Researcher: The target is a tetratricopeptide TPR_2 repeat protein from Nostocales: MIKYEQGDKETAIKQWQKAMKIDNKSAEPILALAVALYTKGEQQQAYQLAETALKLDKNFADTNFLKKNLWGDKIIADTQKLLSTPKMKTLLSQLR

The starting nanobody, numbered sequentially rather than by an antibody scheme, is: EVQLVESGGGLVQAGGSLRLSCVASGITVEDGILAWYRQPPGNERDWVATIVGEVPVYADSVKGRFTVSRDNAKNTLYLQMNSLEPEDTATYYCWDYNTEIWGQGTLVTVSS

Co-folded model of the target and the binder:
Amino acid sequence: MIKYEQGDKETAIKQWQKAMKIDNKSAEPILALAVALYTKGEQQQAYQLAETALKLDKNFADTNFLKKNLWGDKIIADTQKLLSTPKMKTLLSQLR
Amino acid sequence: EVQLVESGGGLVQAGGSLRLSCVASGITVEDGILAWYRQPPGNERDWVATIVGEVPVYADSVKGRFTVSRDNAKNTLYLQMNSLEPEDTATYYCWDYNTEIWGQGTLVTVSS
Repeated sequence: MIKYEQGDKETAIKQWQKAMKIDNKSAEPILALAVALYTKGEQQQAYQLAETALKLDKNFADTNFLKKNLWGDKIIADTQKLLSTPKMKTLLSQLR
Repeated sequence: EVQLVESGGGLVQAGGSLRLSCVASGITVEDGILAWYRQPPGNERDWVATIVGEVPVYADSVKGRFTVSRDNAKNTLYLQMNSLEPEDTATYYCWDYNTEIWGQGTLVTVSS
């Protein structure tokens, strides 16, 4: 999270990629990577990664939950942009 | 120098299967964000699948039919394509996010 808040998205992406290699069942790094890729224009991939993350833990769609998990203001704002897209609204409406 | 070399394309009947390979040099597939794209004749290049760590994601049009994987020992990315349809006819490219390098492509033709 710190590297992302400092504007170093590429280092943050590598750290989350490494976390996903170790544990592919953790929603947090998967959603964080989805958000970073979305901001870099990789939208189709970002939507599918975000769906994967939220199927693992739907709580990460909640801004207050992200704050409790010490997500920074910048990545929270970018997460809200991603989840507010028509594609993500449709995907989220299908989750229970 | 970074190179991605696709192979495994060819002519296949509808309903058939094909496995594409992408051999990488200059990068490590284990540490990459690697993707398959395809370009149908006369059309734009479309995203097909991406693998990050052990997490694969797919375009809706190929979910359940295609599987992306890698062999870290051979430094190779794979795309297993099952239940092929004529609409899957395209040149398939592998792509690395970090270097933004494309392979040369391998042609897949699915006949009905």

How does it sit?

Modeller: It lies across the target's helices. Its CDR1 residues Glu30 and Asp31 pair with target Lys21, while CDR2 valines cover target Met20, Ile30, Leu33 and Leu49. Framework residues meet target Gln45 and Gln48, and CDR3's Tyr97 rests against target Ile13 and Leu37. All structures and binding effects here are computed, not measured.

Researcher: Is Val52Met, in CDR2, expected to keep, gain or lose binding?

Modeller: Likely to lose it. Methionine keeps target Met20 and Leu33 and reaches Pro29 and Ile30, but leaves Gln17. Binder Thr50 also stops packing against target Gln45, so the longer chain may disturb its neighbours.

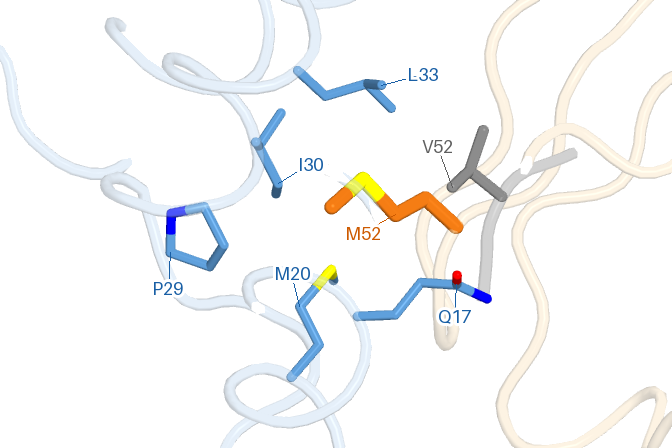
Val52Met beside target Gln17, Met20, Pro29, Ile30 and Leu33, with the old side chain gray, the new orange and the target's residues blue. These views use one predicted model apiece and draw its polar contacts as dashes; the description keeps to bonds found in a majority of the models.

Researcher: After Val52Leu with Tyr97Phe, does the nanobody bind more or less avidly?

Modeller: Less avidly, by prediction. Leucine trades target Gln17 and Leu33 for Leu49, and phenylalanine, lacking the hydroxyl, loses target Lys40 and Glu42. Either change could be responsible.

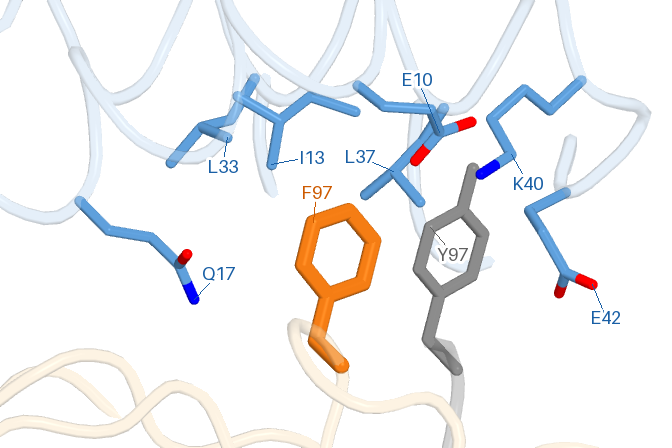
Tyr97Phe with target Ile13, Leu37, Lys40 and Glu42.

Researcher: Does the mutant with Gly53Ile, Tyr58Gln, Asn98Asp and Glu100Asp lose affinity?

Modeller: No, it gains predicted affinity and becomes the current lead. In CDR2, Ile53 lies against target Gln17, Met20 and Lys21, where glycine offered almost nothing. In CDR3, Asp98 forms a salt bridge with target Lys14, which asparagine only grazed. Positions 58 and 100 still contribute little or no contact. The added packing and charge pairing are plausible causes, but neither is isolated.

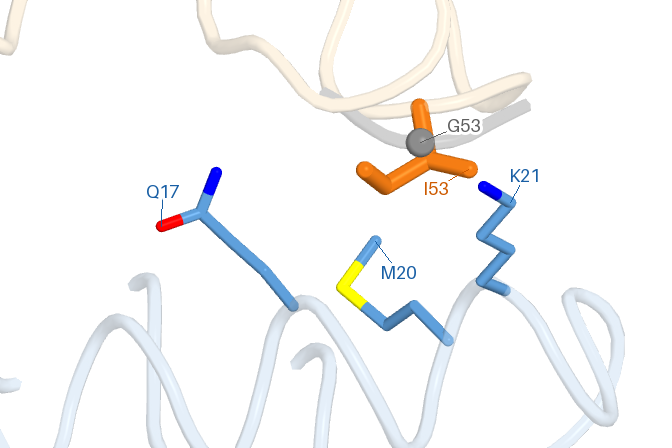
Gly53Ile with target Gln17, Met20 and Lys21.

Researcher: Does Trp95Arg, in CDR3, improve complementarity?

Modeller: Yes, modelled binding improves, and the change is carried forward. Tryptophan only brushes target Glu42 and Gln45, whereas positively charged arginine forms a salt bridge with Glu42. That apparently outweighs binder Asp98 now sitting near the like-charged target Glu10.

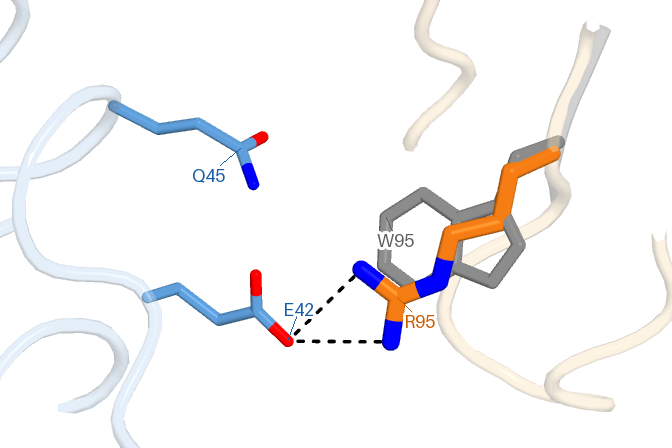
Trp95Arg with target Glu42 and Gln45.

Researcher: What is expected of Ile33Leu, in CDR1?

Modeller: A loss of binding. The side chain moves from target Gln17 to Leu33 and Leu37, while binder Tyr97 loses the hydrogen bond it makes to target Glu10 in the current lead. Hydrophobic partners suit leucine, but its different branching may unsettle nearby contacts.

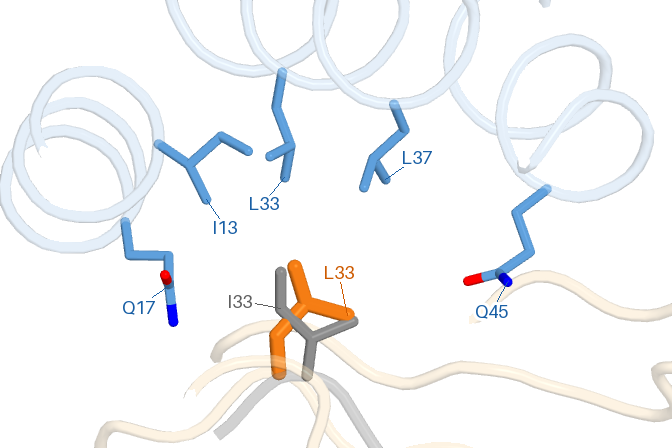
Ile33Leu with target Gln17, Leu33 and Leu37.

Researcher: Is binding tighter or looser after Glu54Thr with Gln58Tyr, both in CDR2?

Modeller: Apparently neither; the prediction is about the same, so the current lead stays. Threonine hydrogen-bonds to target Asn24, a loop residue that glutamate rests against. The restored tyrosine, like glutamine, hardly reaches target Gln48.

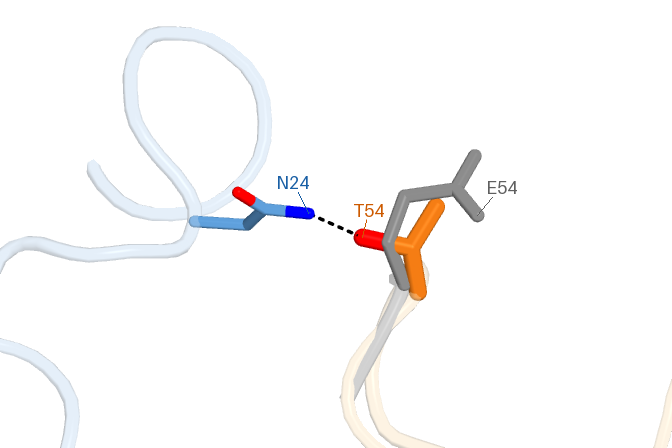
Glu54Thr with target Asn24.

Researcher: Do Gly32Leu, Ile33Leu, Thr50Ser and Arg95Lys together cost affinity?

Modeller: Yes, a great deal of predicted affinity. No reliable binding arrangement emerges, so contacts cannot explain it. The changes alter binder residues facing target Gln17, Gln45 and Glu42, and only Ile33Leu has a result of its own.

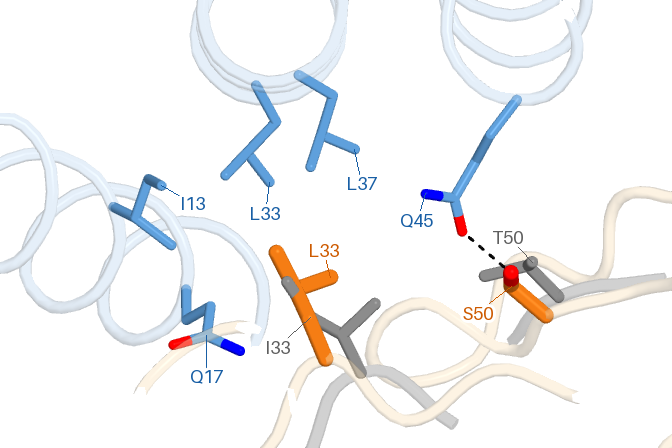
Ile33Leu and Thr50Ser with target Gln17, Leu33, Leu37 and Gln45.

Researcher: Do Gly32Ser in CDR1 and Pro56Thr in CDR2 make a better fit?

Modeller: Yes, computed binding improves, and both join the current lead. Position 32 still only skims target Gln17, and position 56 makes no lasting contact. Replacing glycine and proline can alter loop shape, but the contacts leave the gain unexplained.

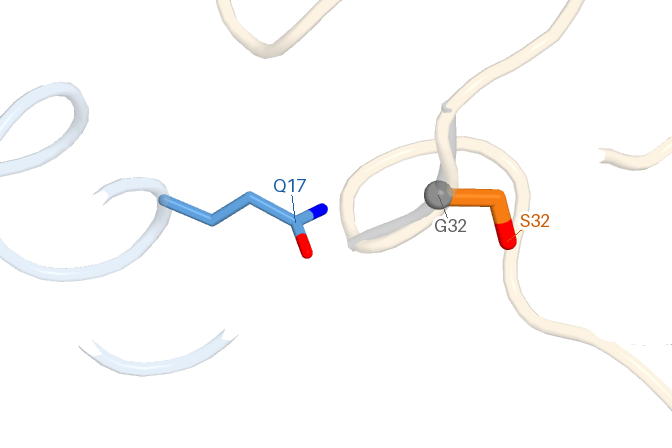
Gly32Ser with target Gln17.

Researcher: Should Val57His, in CDR2, keep, gain or lose binding?

Modeller: It is likely to lose heavily, and its placement becomes uncertain. Valine nestles against target Gln48 and Leu49, where a larger, polar ring probably fits poorly.

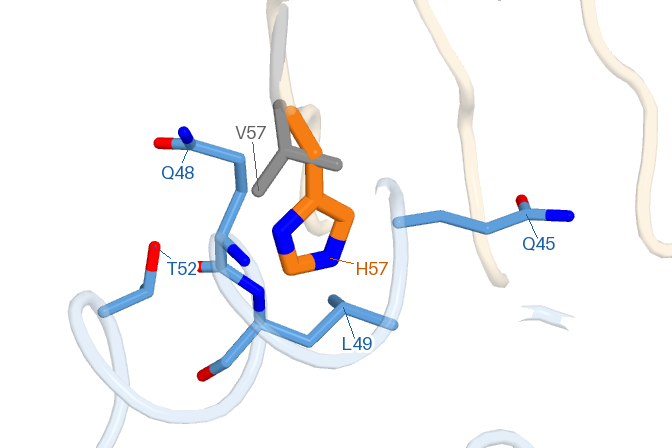
Val57His laid onto the earlier design's pose, with target Gln45, Gln48, Leu49 and Thr52.

Researcher: How avid is the mutant with Ser32Thr, Val52Phe, Val55Ile and Tyr97Lys?

Modeller: Far less avid, the prediction suggests. Lys97 pairs with target Glu42 but abandons tyrosine's packing on Ile13, Leu37 and Lys40. Phe52 leaves target Leu33, Ile55 leaves target Met20 and Ile30, and Thr32 has no stable partner. Binder Glu30 also loses its salt bridge to target Lys21. The interface seems rearranged, with no single change clearly to blame.

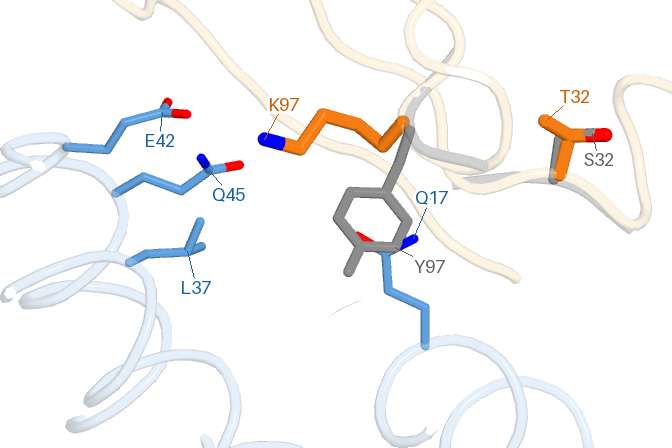
Tyr97Lys and Ser32Thr, with the old binder laid onto the new pose, beside target Gln17, Leu37, Glu42 and Gln45.

Researcher: Is affinity lost with Ile53Arg and Tyr97Val?

Modeller: Yes, predicted affinity falls. Arginine keeps the packing at 53 and hydrogen-bonds to the backbone of target Gln17, but brings positive charge near target Lys21, whose salt bridge with binder Asp31 disappears. Of tyrosine's partners, the small valine retains only target Glu42. Both repulsion and lost packing could contribute.

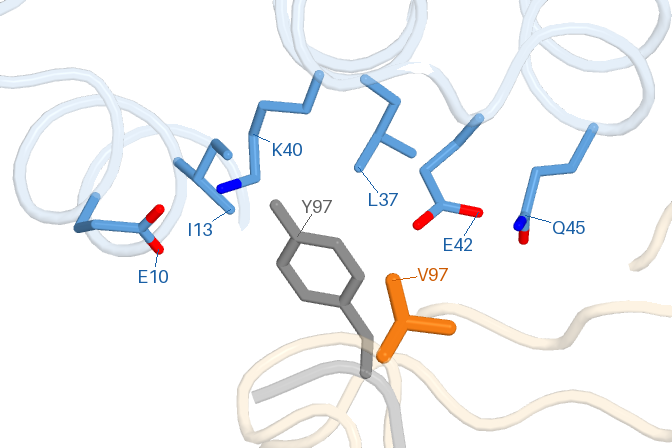
Tyr97Val with target Glu10, Ile13, Leu37, Lys40 and Glu42.

Researcher: Does Val57Leu with Tyr97Phe improve the match?

Modeller: No, modelled binding worsens sharply. Leucine adds target Gln45 to valine's contacts, but binder Thr50 stops packing there and binder Asp60 loses its hydrogen bond to target Gln48, suggesting crowding. Phenylalanine cannot hydrogen-bond to target Glu10, and also leaves Ile13 and Lys40. The two effects cannot be separated.

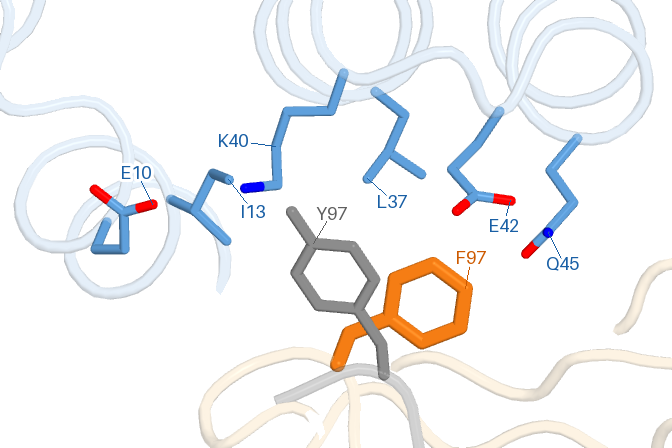
Tyr97Phe with target Glu10, Ile13, Leu37, Lys40, Glu42 and Gln45.

Researcher: Which way is binding expected to go with Val52Phe and Glu54Thr?

Modeller: Likely down. Phenylalanine keeps target Leu33 and reaches Leu37 and Leu49, but both it and binder Ile53 lose target Met20. Thr54 stays against target Asn24. Since that threonine appeared earlier in a neutral mutant, the bulky ring is the likelier cause.

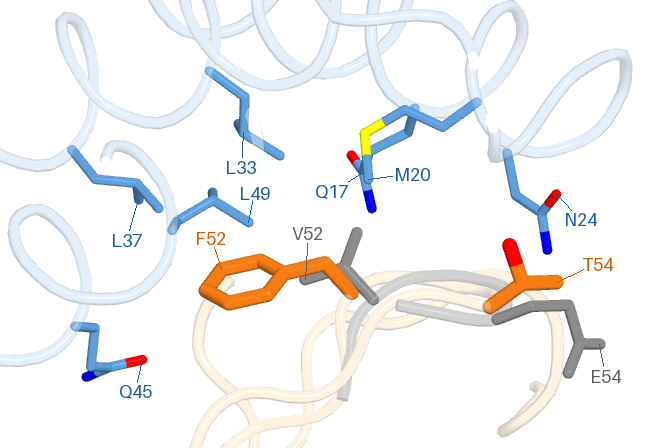
Val52Phe and Glu54Thr with target Met20, Asn24, Leu33, Leu37 and Leu49.

Researcher: After Glu54Asp, is binding more or less avid?

Modeller: Apparently neither; computed binding is much the same, and the current lead stays. The shorter acid still touches target Asn24 and adds a hydrogen bond, perhaps worth little where water can compete.

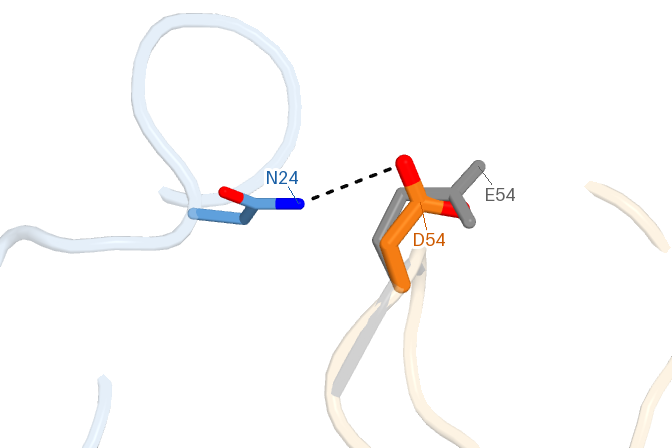
Glu54Asp with target Asn24.

Researcher: Does Tyr97Gln give up affinity?

Modeller: Yes, a loss is predicted. Glutamine only grazes target Leu37, Glu42 and Gln45, losing tyrosine's packing and its hydrogen bond to target Glu10. As a lone change, this is the clearest sign that polarity cannot replace the hydroxyl-bearing ring.

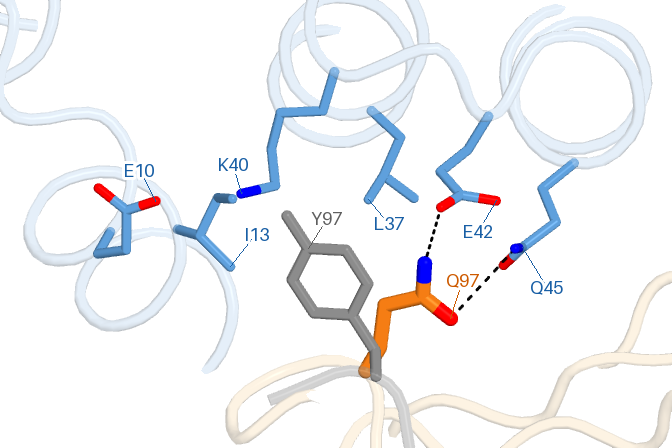
Tyr97Gln with target Glu10, Ile13, Leu37, Glu42 and Gln45.

Researcher: Do Thr50Tyr, Val52Lys, Arg95Asn and Asp98Ala improve complementarity?

Modeller: No, predicted binding is much worse, with no dependable pose. The mutant removes the charges that pair with target Glu42 and Lys14, adds bulk by target Gln45, and puts a charge where valine meets target Met20 and Leu33. Any of these could hurt.

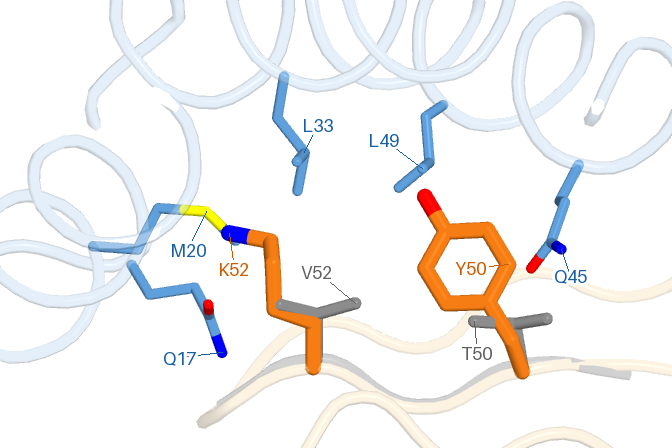
Thr50Tyr and Val52Lys laid onto the earlier design's pose, with target Met20, Leu33, Gln45 and Leu49.

Researcher: Which design is best overall?

Modeller: The one carrying Gly32Ser, Gly53Ile, Pro56Thr, Tyr58Gln, Trp95Arg, Asn98Asp and Glu100Asp. It is predicted to bind far better than the start, with a confidently modelled interface: EVQLVESGGGLVQAGGSLRLSCVASGITVEDSILAWYRQPPGNERDWVATIVIEVTVQADSVKGRFTVSRDNAKNTLYLQMNSLEPEDTATYYCRDYDTDIWGQGTLVTVSS

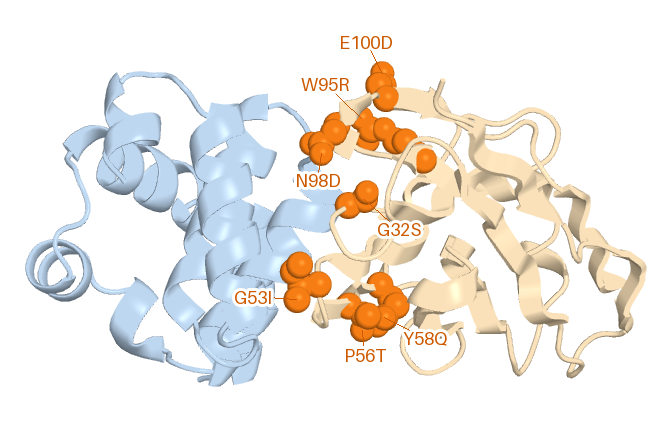
The final complex, target pale blue and binder pale orange, with side chains that differ from the start as orange spheres.

Researcher: What does this target want from a binder?

Modeller: The predictions favor compact hydrophobic side chains over its Met20, Ile30, Leu33 and Leu49, supplied by binder Val52, Val55 and Val57, with Ile53 alongside and Ile33 against target Gln17. They favor tyrosine at 97, its ring on target Ile13 and Leu37 and its hydroxyl available to Glu10.

Around that packing, they favor complementary charge: binder Arg95 for target Glu42 and, less directly shown, acids at 30, 31 and 98 for target Lys21 and Lys14. Binder Tyr37, Trp47, Thr50, Asp60 and Lys63 supply packing or hydrogen bonds around target Gln45 and Gln48, though none is changed alone. Binder positions 54 and 58 look tolerant.

The predictions argue against enlarging 52 or 57, leucine at 33, replacing Tyr97 and, more tentatively, positive charge beside target Lys21.